# Editing a nanobody against a bacterial Fe2OG dioxygenase domain

A tryptophan, with its broad indole ring, is the landmark of the site examined here. It lies among strands rich in leucine and valine, close to two acidic residues. The target is a bacterial Fe2OG dioxygenase domain-containing protein, and the binder is a 124-residue nanobody (VHH). All structures and binding effects described here come from computation, not from laboratory measurement.

Target sequence: MPRQRKNFIHCPESVDHYTCLINRYQTGAGMGLHQDKDEQDLGAPIVSVTLGAPITFLFGGVLRTDKPSRWLLEHGDVVVWGGVSRLYFHGVAPLGKRASHAATGAVRYNLTFRRVVG

Starting binder: QVQLQESGGGLVQAGGSLRLSCAASEHTFSTYVLGWFRQAPGKEREFVAAISLSGSVTYYADSVKGRFTISRDNAKRTQYLQMSSLKPEDTAVYYCAALKGPTIRHRASAYDYWGQGTQVTVSS

Predicted complex (target, then binder):
Amino acid sequence: MPRQRKNFIHCPESVDHYTCLINRYQTGAGMGLHQDKDEQDLGAPIVSVTLGAPITFLFGGVLRTDKPSRWLLEHGDVVVWGGVSRLYFHGVAPLGKRASHAATGAVRYNLTFRRVVG
Amino acid sequence: QVQLQESGGGLVQAGGSLRLSCAASEHTFSTYVLGWFRQAPGKEREFVAAISLSGSVTYYADSVKGRFTISRDNAKRTQYLQMSSLKPEDTAVYYCAALKGPTIRHRASAYDYWGQGTQVTVSS
Repeated sequence: MPRQRKNFIHCPESVDHYTCLINRYQTGAGMGLHQDKDEQDLGAPIVSVTLGAPITFLFGGVLRTDKPSRWLLEHGDVVVWGGVSRLYFHGVAPLGKRASHAATGAVRYNLTFRRVVG
Repeated sequence: QVQLQESGGGLVQAGGSLRLSCAASEHTFSTYVLGWFRQAPGKEREFVAAISLSGSVTYYADSVKGRFTISRDNAKRTQYLQMSSLKPEDTAVYYCAALKGPTIRHRASAYDYWGQGTQVTVSS
């Protein structure tokens, strides 16, 4: 299974007080259910942008065992979560064999924006 | 089934303000992310604003950020869009929408329920 290539870079489109994490997914690459709980400011919401090939987004609950809802995310889709859902388990299913986009080929990029203190 | 009804649209001069309301028919209203979309003549429906289940998280299109405020009152099963500093380019039919939570989505196809729309016309 192809592996995720990048975990974090500073995004040029970042506005003041935001950072951007970029993840790259090739065919067969995904990310299992996890929480984003290592940040200091858990009160700020997460903004996620999908670019390129479509992928299935999994969004669960407070427990890893909560059954996730599934959402197809396509190029340009924005997902925002926060408040009570800020620590919910989430992930993406492996990028499908037929998934592609004219701009990126068989690759999906995800940009995750987080507010950096204040 | 959630039925949504917008109100508060009308004709207003540039620089003016208007408050849109959206009432829902269902007591399970609090389980929905709520949004506003708008459609100008000849254009595709575009995202304006959305608000989380409890109201604690909001997300705005760049074109309205700082001028529009979305809010909700779950006890009254109503959401609101306070529009200020209105511009002619804000002229559109405004639609209330609901998505069974918990994440805010900007894409219209993610929303399950829609109102009939209310016209907002901003004159120069």

Residues are numbered sequentially along each chain, not by an antibody scheme. Edits are always in the binder, and each variant is compared with its parent, the best design so far.

## V to P at position 57 and R to G at position 107

These edits fall in CDR2 and CDR3, respectively. The starting design has no reliable placement on the target, so neither old residue has known partners. Relative to the parent, the pair makes a poorer predicted binder. The placement stays uncertain, leaving no contacts to explain the result, and both edits are dropped.

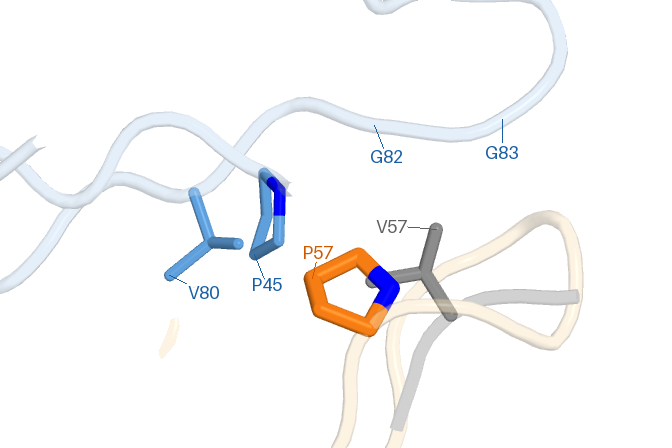
V to P at position 57 beside target P45, V80, G82 and G83, with the old side chain gray, the new one orange and target residues blue. Throughout, dashed lines are the polar contacts of just the one model drawn; the description keeps to bonds found in a majority of the models.

## T to V at position 103

T103 lies in CDR3 of the still unplaced parent. Changing it to valine helps predicted binding. The binder now settles into a defined pose, with V103 against target W71, L73, D77 and V79. Valine has nearly the shape of threonine, with a methyl in place of the hydroxyl, and this largely nonpolar patch probably favors the methyl. This variant becomes the parent.

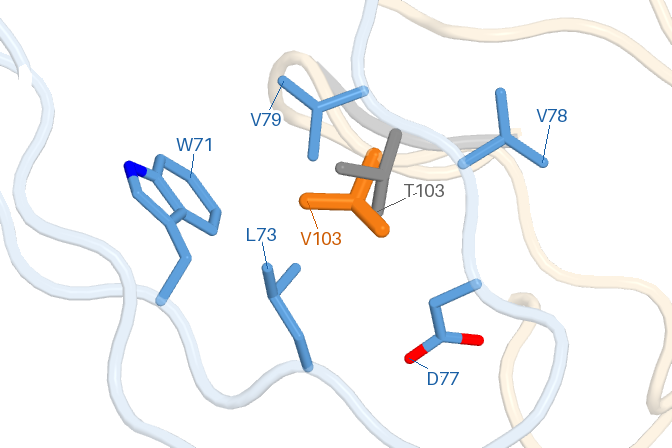
T to V at position 103 near target W71, L73, D77, V78 and V79, with the old binder superimposed on the new pose.

## Y to F at position 59

Binder Y59, in CDR2, makes no consistent contact with the target. With phenylalanine here, predicted affinity is much higher than the parent's. The new ring rests on target V78. The edit removes only a hydroxyl, which plausibly lets the ring approach the valine without burying a polar group. It is carried forward.

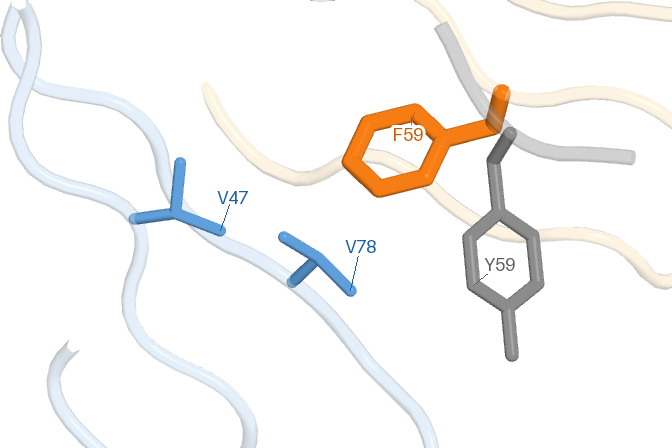
Y to F at position 59, with target V47 and V78.

## P to A at position 102

In CDR3, P102 lies against the aromatic rings of target F59 and W71. Carrying alanine instead, the binder is predicted to bind far worse than the parent. A102 only grazes target F59, V80, W81 and S85, although binder V103 picks up target V79. Alanine is probably too small to fill the space beside the two rings. Proline stays.

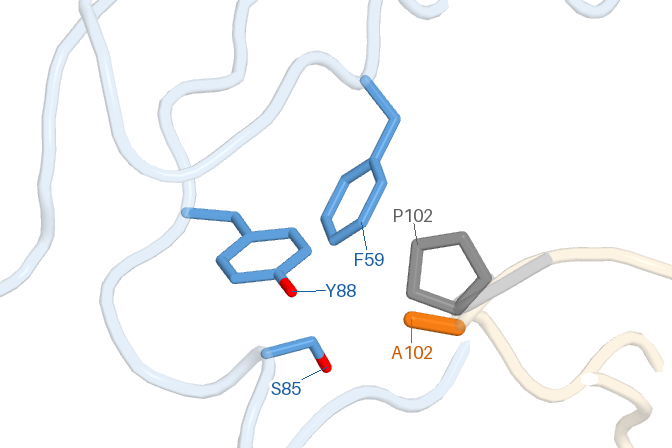
P to A at position 102 near target F59, S85 and Y88, with the old binder superimposed on the new pose.

## S to T at position 56

S56 in CDR2 touches target P45. The edit to threonine leaves predicted affinity essentially intact. T56 touches the same proline, and its extra methyl appears to add nothing useful. The parent is retained.

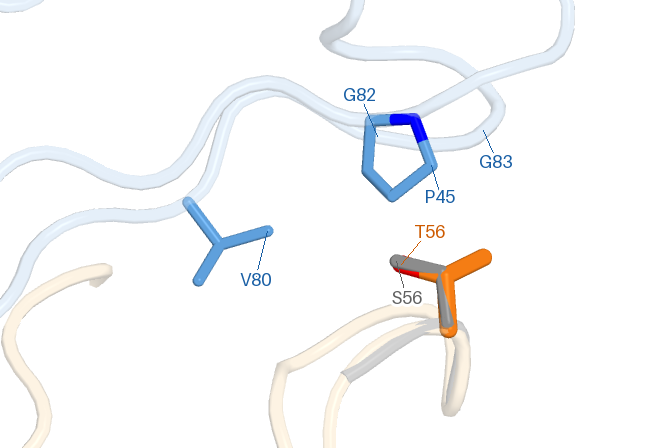
S to T at position 56, with target P45, V80, G82 and G83.

## S to L at position 52

S52, also in CDR2, sits against target V80. The leucine variant, set against the parent, is a much weaker predicted binder, and it no longer has a dependable pose. Leucine would suit a valine neighbor chemically, so a lack of room is the likelier problem. Serine stays.

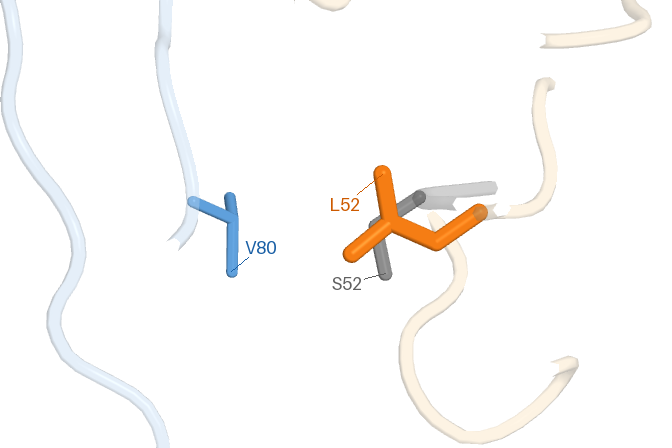
S to L at position 52, with target V80.

## S to V at position 54 and I to V at position 104

S54 in CDR2 only brushes target G82 and G83. I104 in CDR3 leans on target V78, and their backbones share a hydrogen bond. Relative to the parent, the two edits make a better predicted binder.

V54 now nestles against target V80 and G82. V104 keeps the backbone bond but gives up the packing on V78, and binder V57 loses target V47. The added nonpolar contact at 54 may account for the gain, but neither edit is tested alone. Both are carried forward.

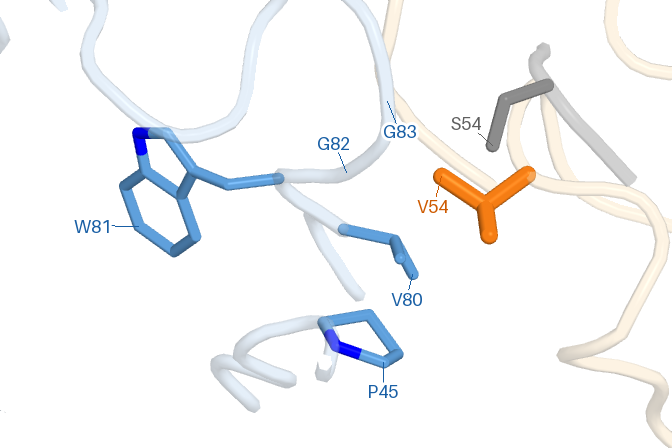
S to V at position 54, with target P45, V80, W81, G82 and G83.

## V to I at position 103

V103 fits against target W71, L73 and D77 in the current parent. Lengthening it to isoleucine hurts predicted binding. I103 keeps all three partners and also reaches target V79, so the contacts alone do not explain the decline. The extra carbon may crowd a spot that valine already fills. Valine stays.

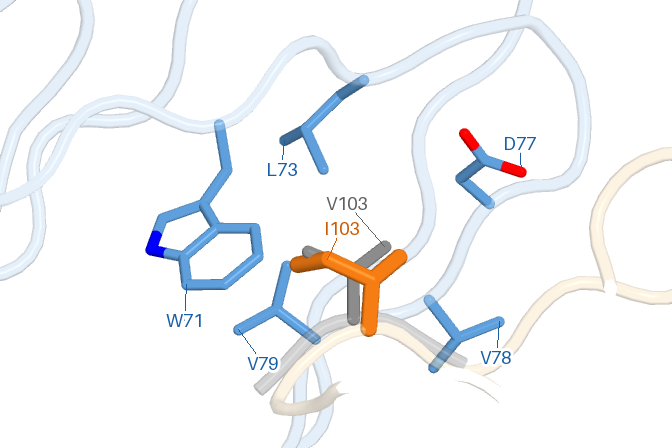
V to I at position 103, with target W71, L73, D77, V78 and V79.

## G to E at position 101

G101 in CDR3 makes only glancing contact with target W71. With glutamate here, predicted affinity is far lower than the parent's.

E101 still only skims W71, but contacts shift elsewhere. Binder P102 gains target V79 and a backbone hydrogen bond to target V80, while binder V57 trades target P45 and V80 for V47. The loop may need glycine's flexibility or small size to seat both CDRs together. The edit is discarded.

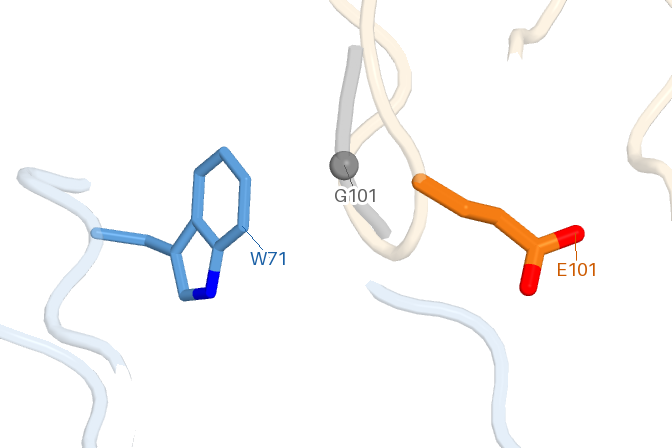
G to E at position 101, with target W71.

## H to R at position 106

H106 in CDR3 lightly touches target G76 and V78. Carrying arginine, the binder is expected to bind much like the parent. R106 finds no steady partner, which suggests that this side chain contributes little. Binder V57, F59 and P102 gain contact with target V47, V80 and V79, respectively, without evident benefit. The parent is unchanged.

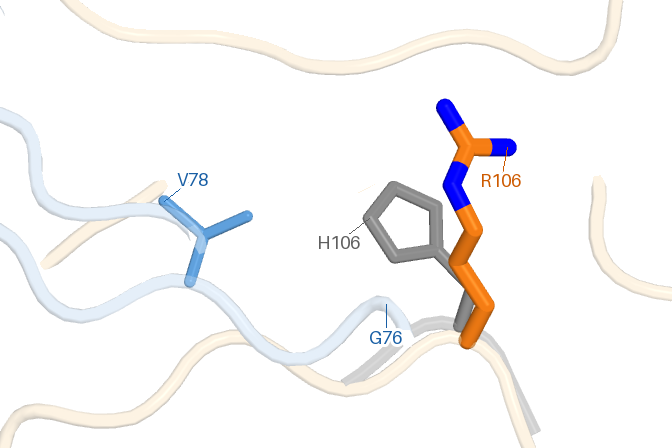
H to R at position 106, with target G76 and V78.

## T to S at position 31 and H to R at position 106

This variant combines the same arginine edit with one in CDR1. In the parent, T31 has no regular target partner, and H106 brushes target G76 and V78. The pair has little effect on predicted affinity. Neither new side chain holds a contact, though binder V57 again reaches target V47. Neither edit is kept.

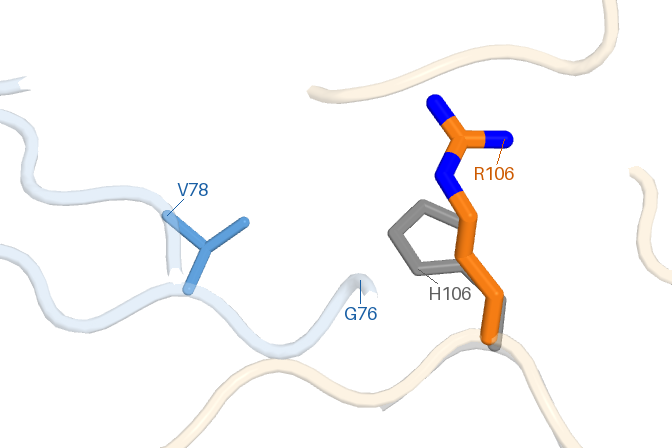
H to R at position 106 in the double variant, with target G76 and V78.

## T to S at position 31

Here T31, which does not engage the target, is edited alone. The serine variant, set against the parent, is a roughly equivalent predicted binder. S31 also stays clear of the target, consistent with a position outside the interface. Binder V57 adds target V47 once more, and the parent stands.

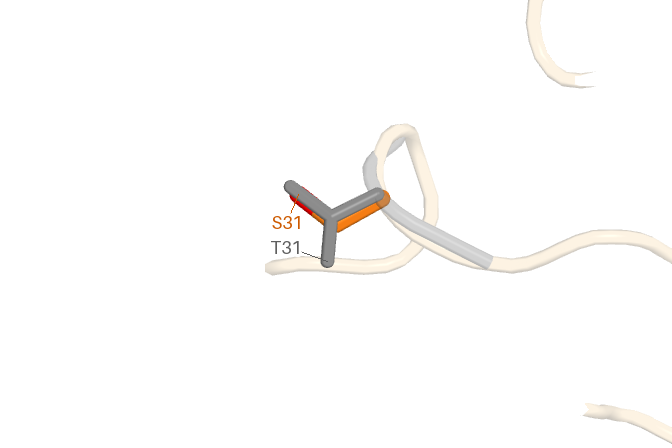
T to S at position 31, with no target residue near enough to draw.

## V to F at position 57 and R to Y at position 107

Binder V57 rests on target P45 and V80. R107 lies along target E74 and forms salt bridges with E74 and D77. Relative to the parent, these edits make a far poorer predicted binder.

Binder F57 keeps both partners and adds target V47, but Y107 merely grazes D77. Binder V54 loses target V80, while V103 gains target V79. Losing the salt bridges is a plausible cause, as is crowding by the phenylalanine, and this variant cannot separate the two. Both edits are dropped.

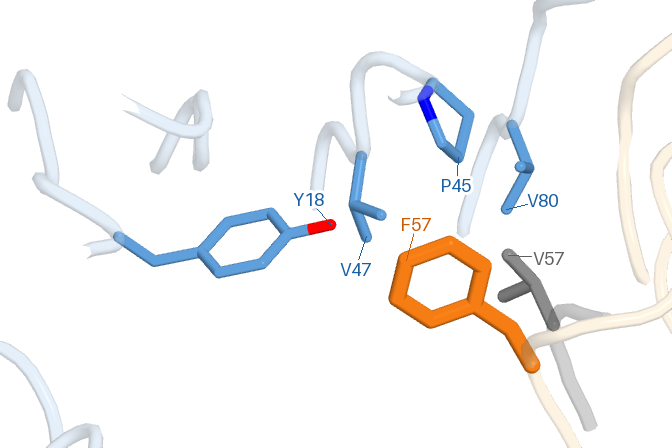
V to F at position 57, with target Y18, P45, V47 and V80.

## V to K at position 104

V104 holds target V78 through a hydrogen bond between backbones. Lysine here severely hurts predicted binding, and the binder cannot be placed with confidence. Valine and the earlier isoleucine are both nonpolar and β-branched, favoring an extended backbone. A long, charged lysine probably suits this pairing with a nonpolar strand poorly. Valine stays.

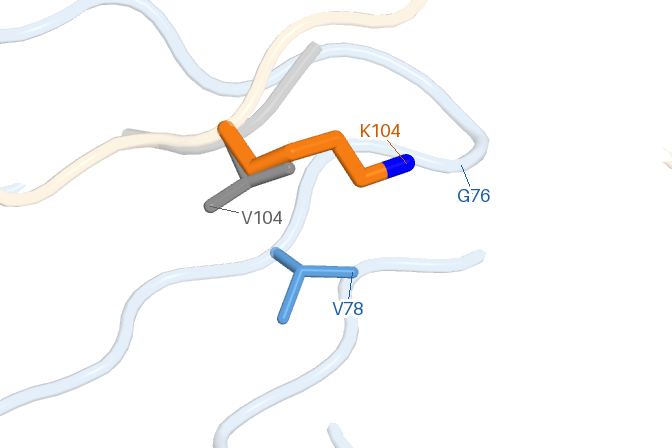
V to K at position 104, with target G76 and V78.

## G to R at position 101 and P to M at position 102

G101 skims target W71, and P102 sits against target F59 and W71. With both replaced, predicted affinity is much lower than the parent's.

R101 now lies on W71, while M102 contacts target F57, F59, W71 and V79 and makes a backbone hydrogen bond to V80. However, binder V54 loses target V80, and binder V57 loses target P45 and V80. CDR3 seems to gain at the expense of CDR2. The resemblance to the glutamate variant casts suspicion on position 101, but methionine is not tested alone. Neither edit is kept.

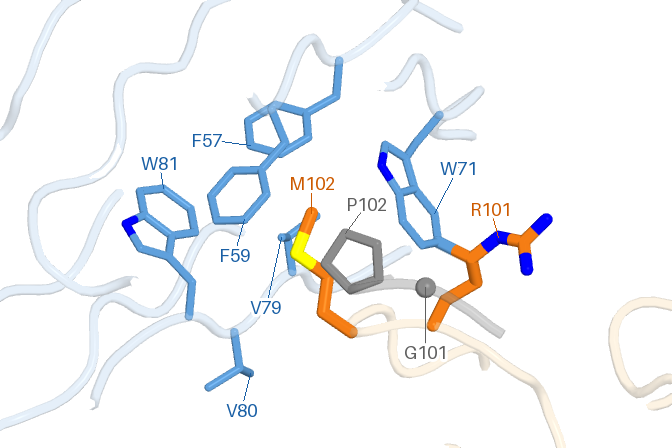
G to R at position 101 and P to M at position 102, with target F57, F59, W71, V79, V80 and W81.

## S to R at position 52 and V to N at position 57

Both old CDR2 residues touch target V80, and V57 also touches target P45. Carrying these edits, the binder is predicted to bind far worse than the parent, and its pose becomes uncertain. Arginine may be too large at 52, as leucine seemed to be, and asparagine may be too polar at 57. Either could be responsible, and both are discarded.

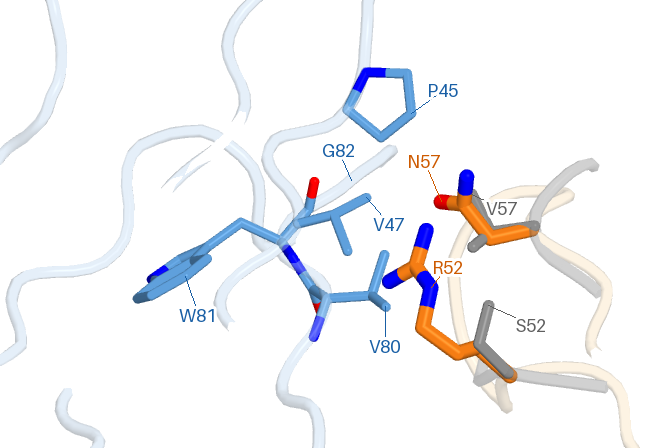
S to R at position 52 and V to N at position 57 near target P45, V47, V80, W81 and G82, with the variant superimposed on the earlier pose.

## P to L at position 102

P102 contacts target F59 and W71. The leucine edit roughly preserves predicted affinity. L102 retains both partners and adds target F57 and V79, while binder V57 gains target V47. Together with the alanine result, this suggests that the position needs enough nonpolar bulk more than it needs proline's ring. With no clear gain, proline stays.

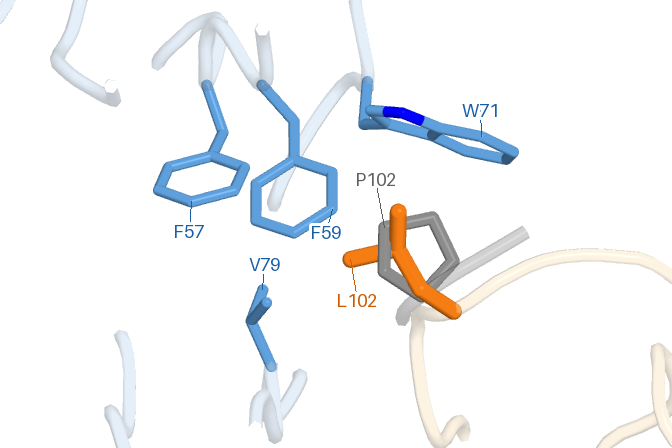
P to L at position 102, with target F57, F59, W71 and V79.

## K to R at position 100

K100 in CDR3 has only a faint contact with target W71. The arginine variant, set against the parent, is predicted to bind about equally well. R100 keeps the charge and the faint contact, so little change is unsurprising. Binder V57 again gains target V47, and the edit is not adopted.

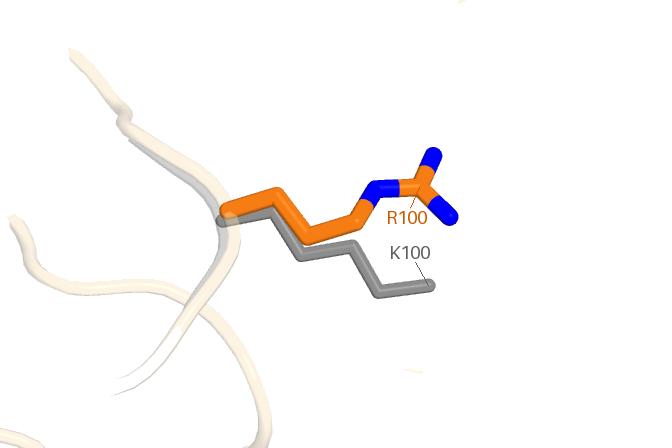
K to R at position 100, with no target residue near enough to draw.

## What the target wants from a binder

The best design carries four edits: V to replace S54, T103 and I104, and F to replace Y59. It is predicted to bind far better than the starting design, and its interface is modelled with confidence.

Final binder: QVQLQESGGGLVQAGGSLRLSCAASEHTFSTYVLGWFRQAPGKEREFVAAISLVGSVTFYADSVKGRFTISRDNAKRTQYLQMSSLKPEDTAVYYCAALKGPVVRHRASAYDYWGQGTQVTVSS

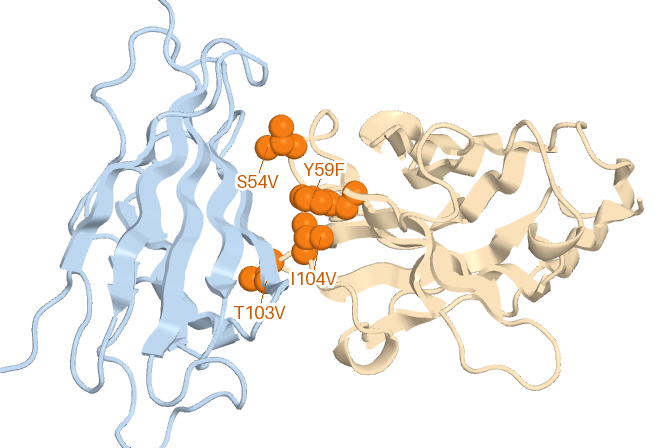
The whole final complex, with the target pale blue, the binder pale orange and side chains that differ from the start shown as orange spheres.

The predictions favor a closely fitted, mostly nonpolar interface. In CDR3, proline or leucine at 102 covers target F59 and W71, and valine at 103 does better than threonine or isoleucine against target W71 and L73. A nonpolar, β-branched residue at 104 suits the backbone pairing with target V78. In CDR2, phenylalanine at 59 covers target V78, while a small serine at 52 and valines at 54 and 57 gather around target V80.

Positive charge fits at the acidic edge. Binder R105 forms a salt bridge with target D77 and a hydrogen bond to the backbone of target L72, and binder R107 pairs with target E74 and D77. Neither arginine is edited alone, so their importance is inferred.

The predictions are largely indifferent to the edits tried at 31, 56, 100 and 106. They disfavor bulk at 52, alanine at 102, lysine at 104 and charged replacements for G101. They also warn against collecting contacts for their own sake, especially when CDR3 gains them while CDR2 loses its hold on target P45 and V80.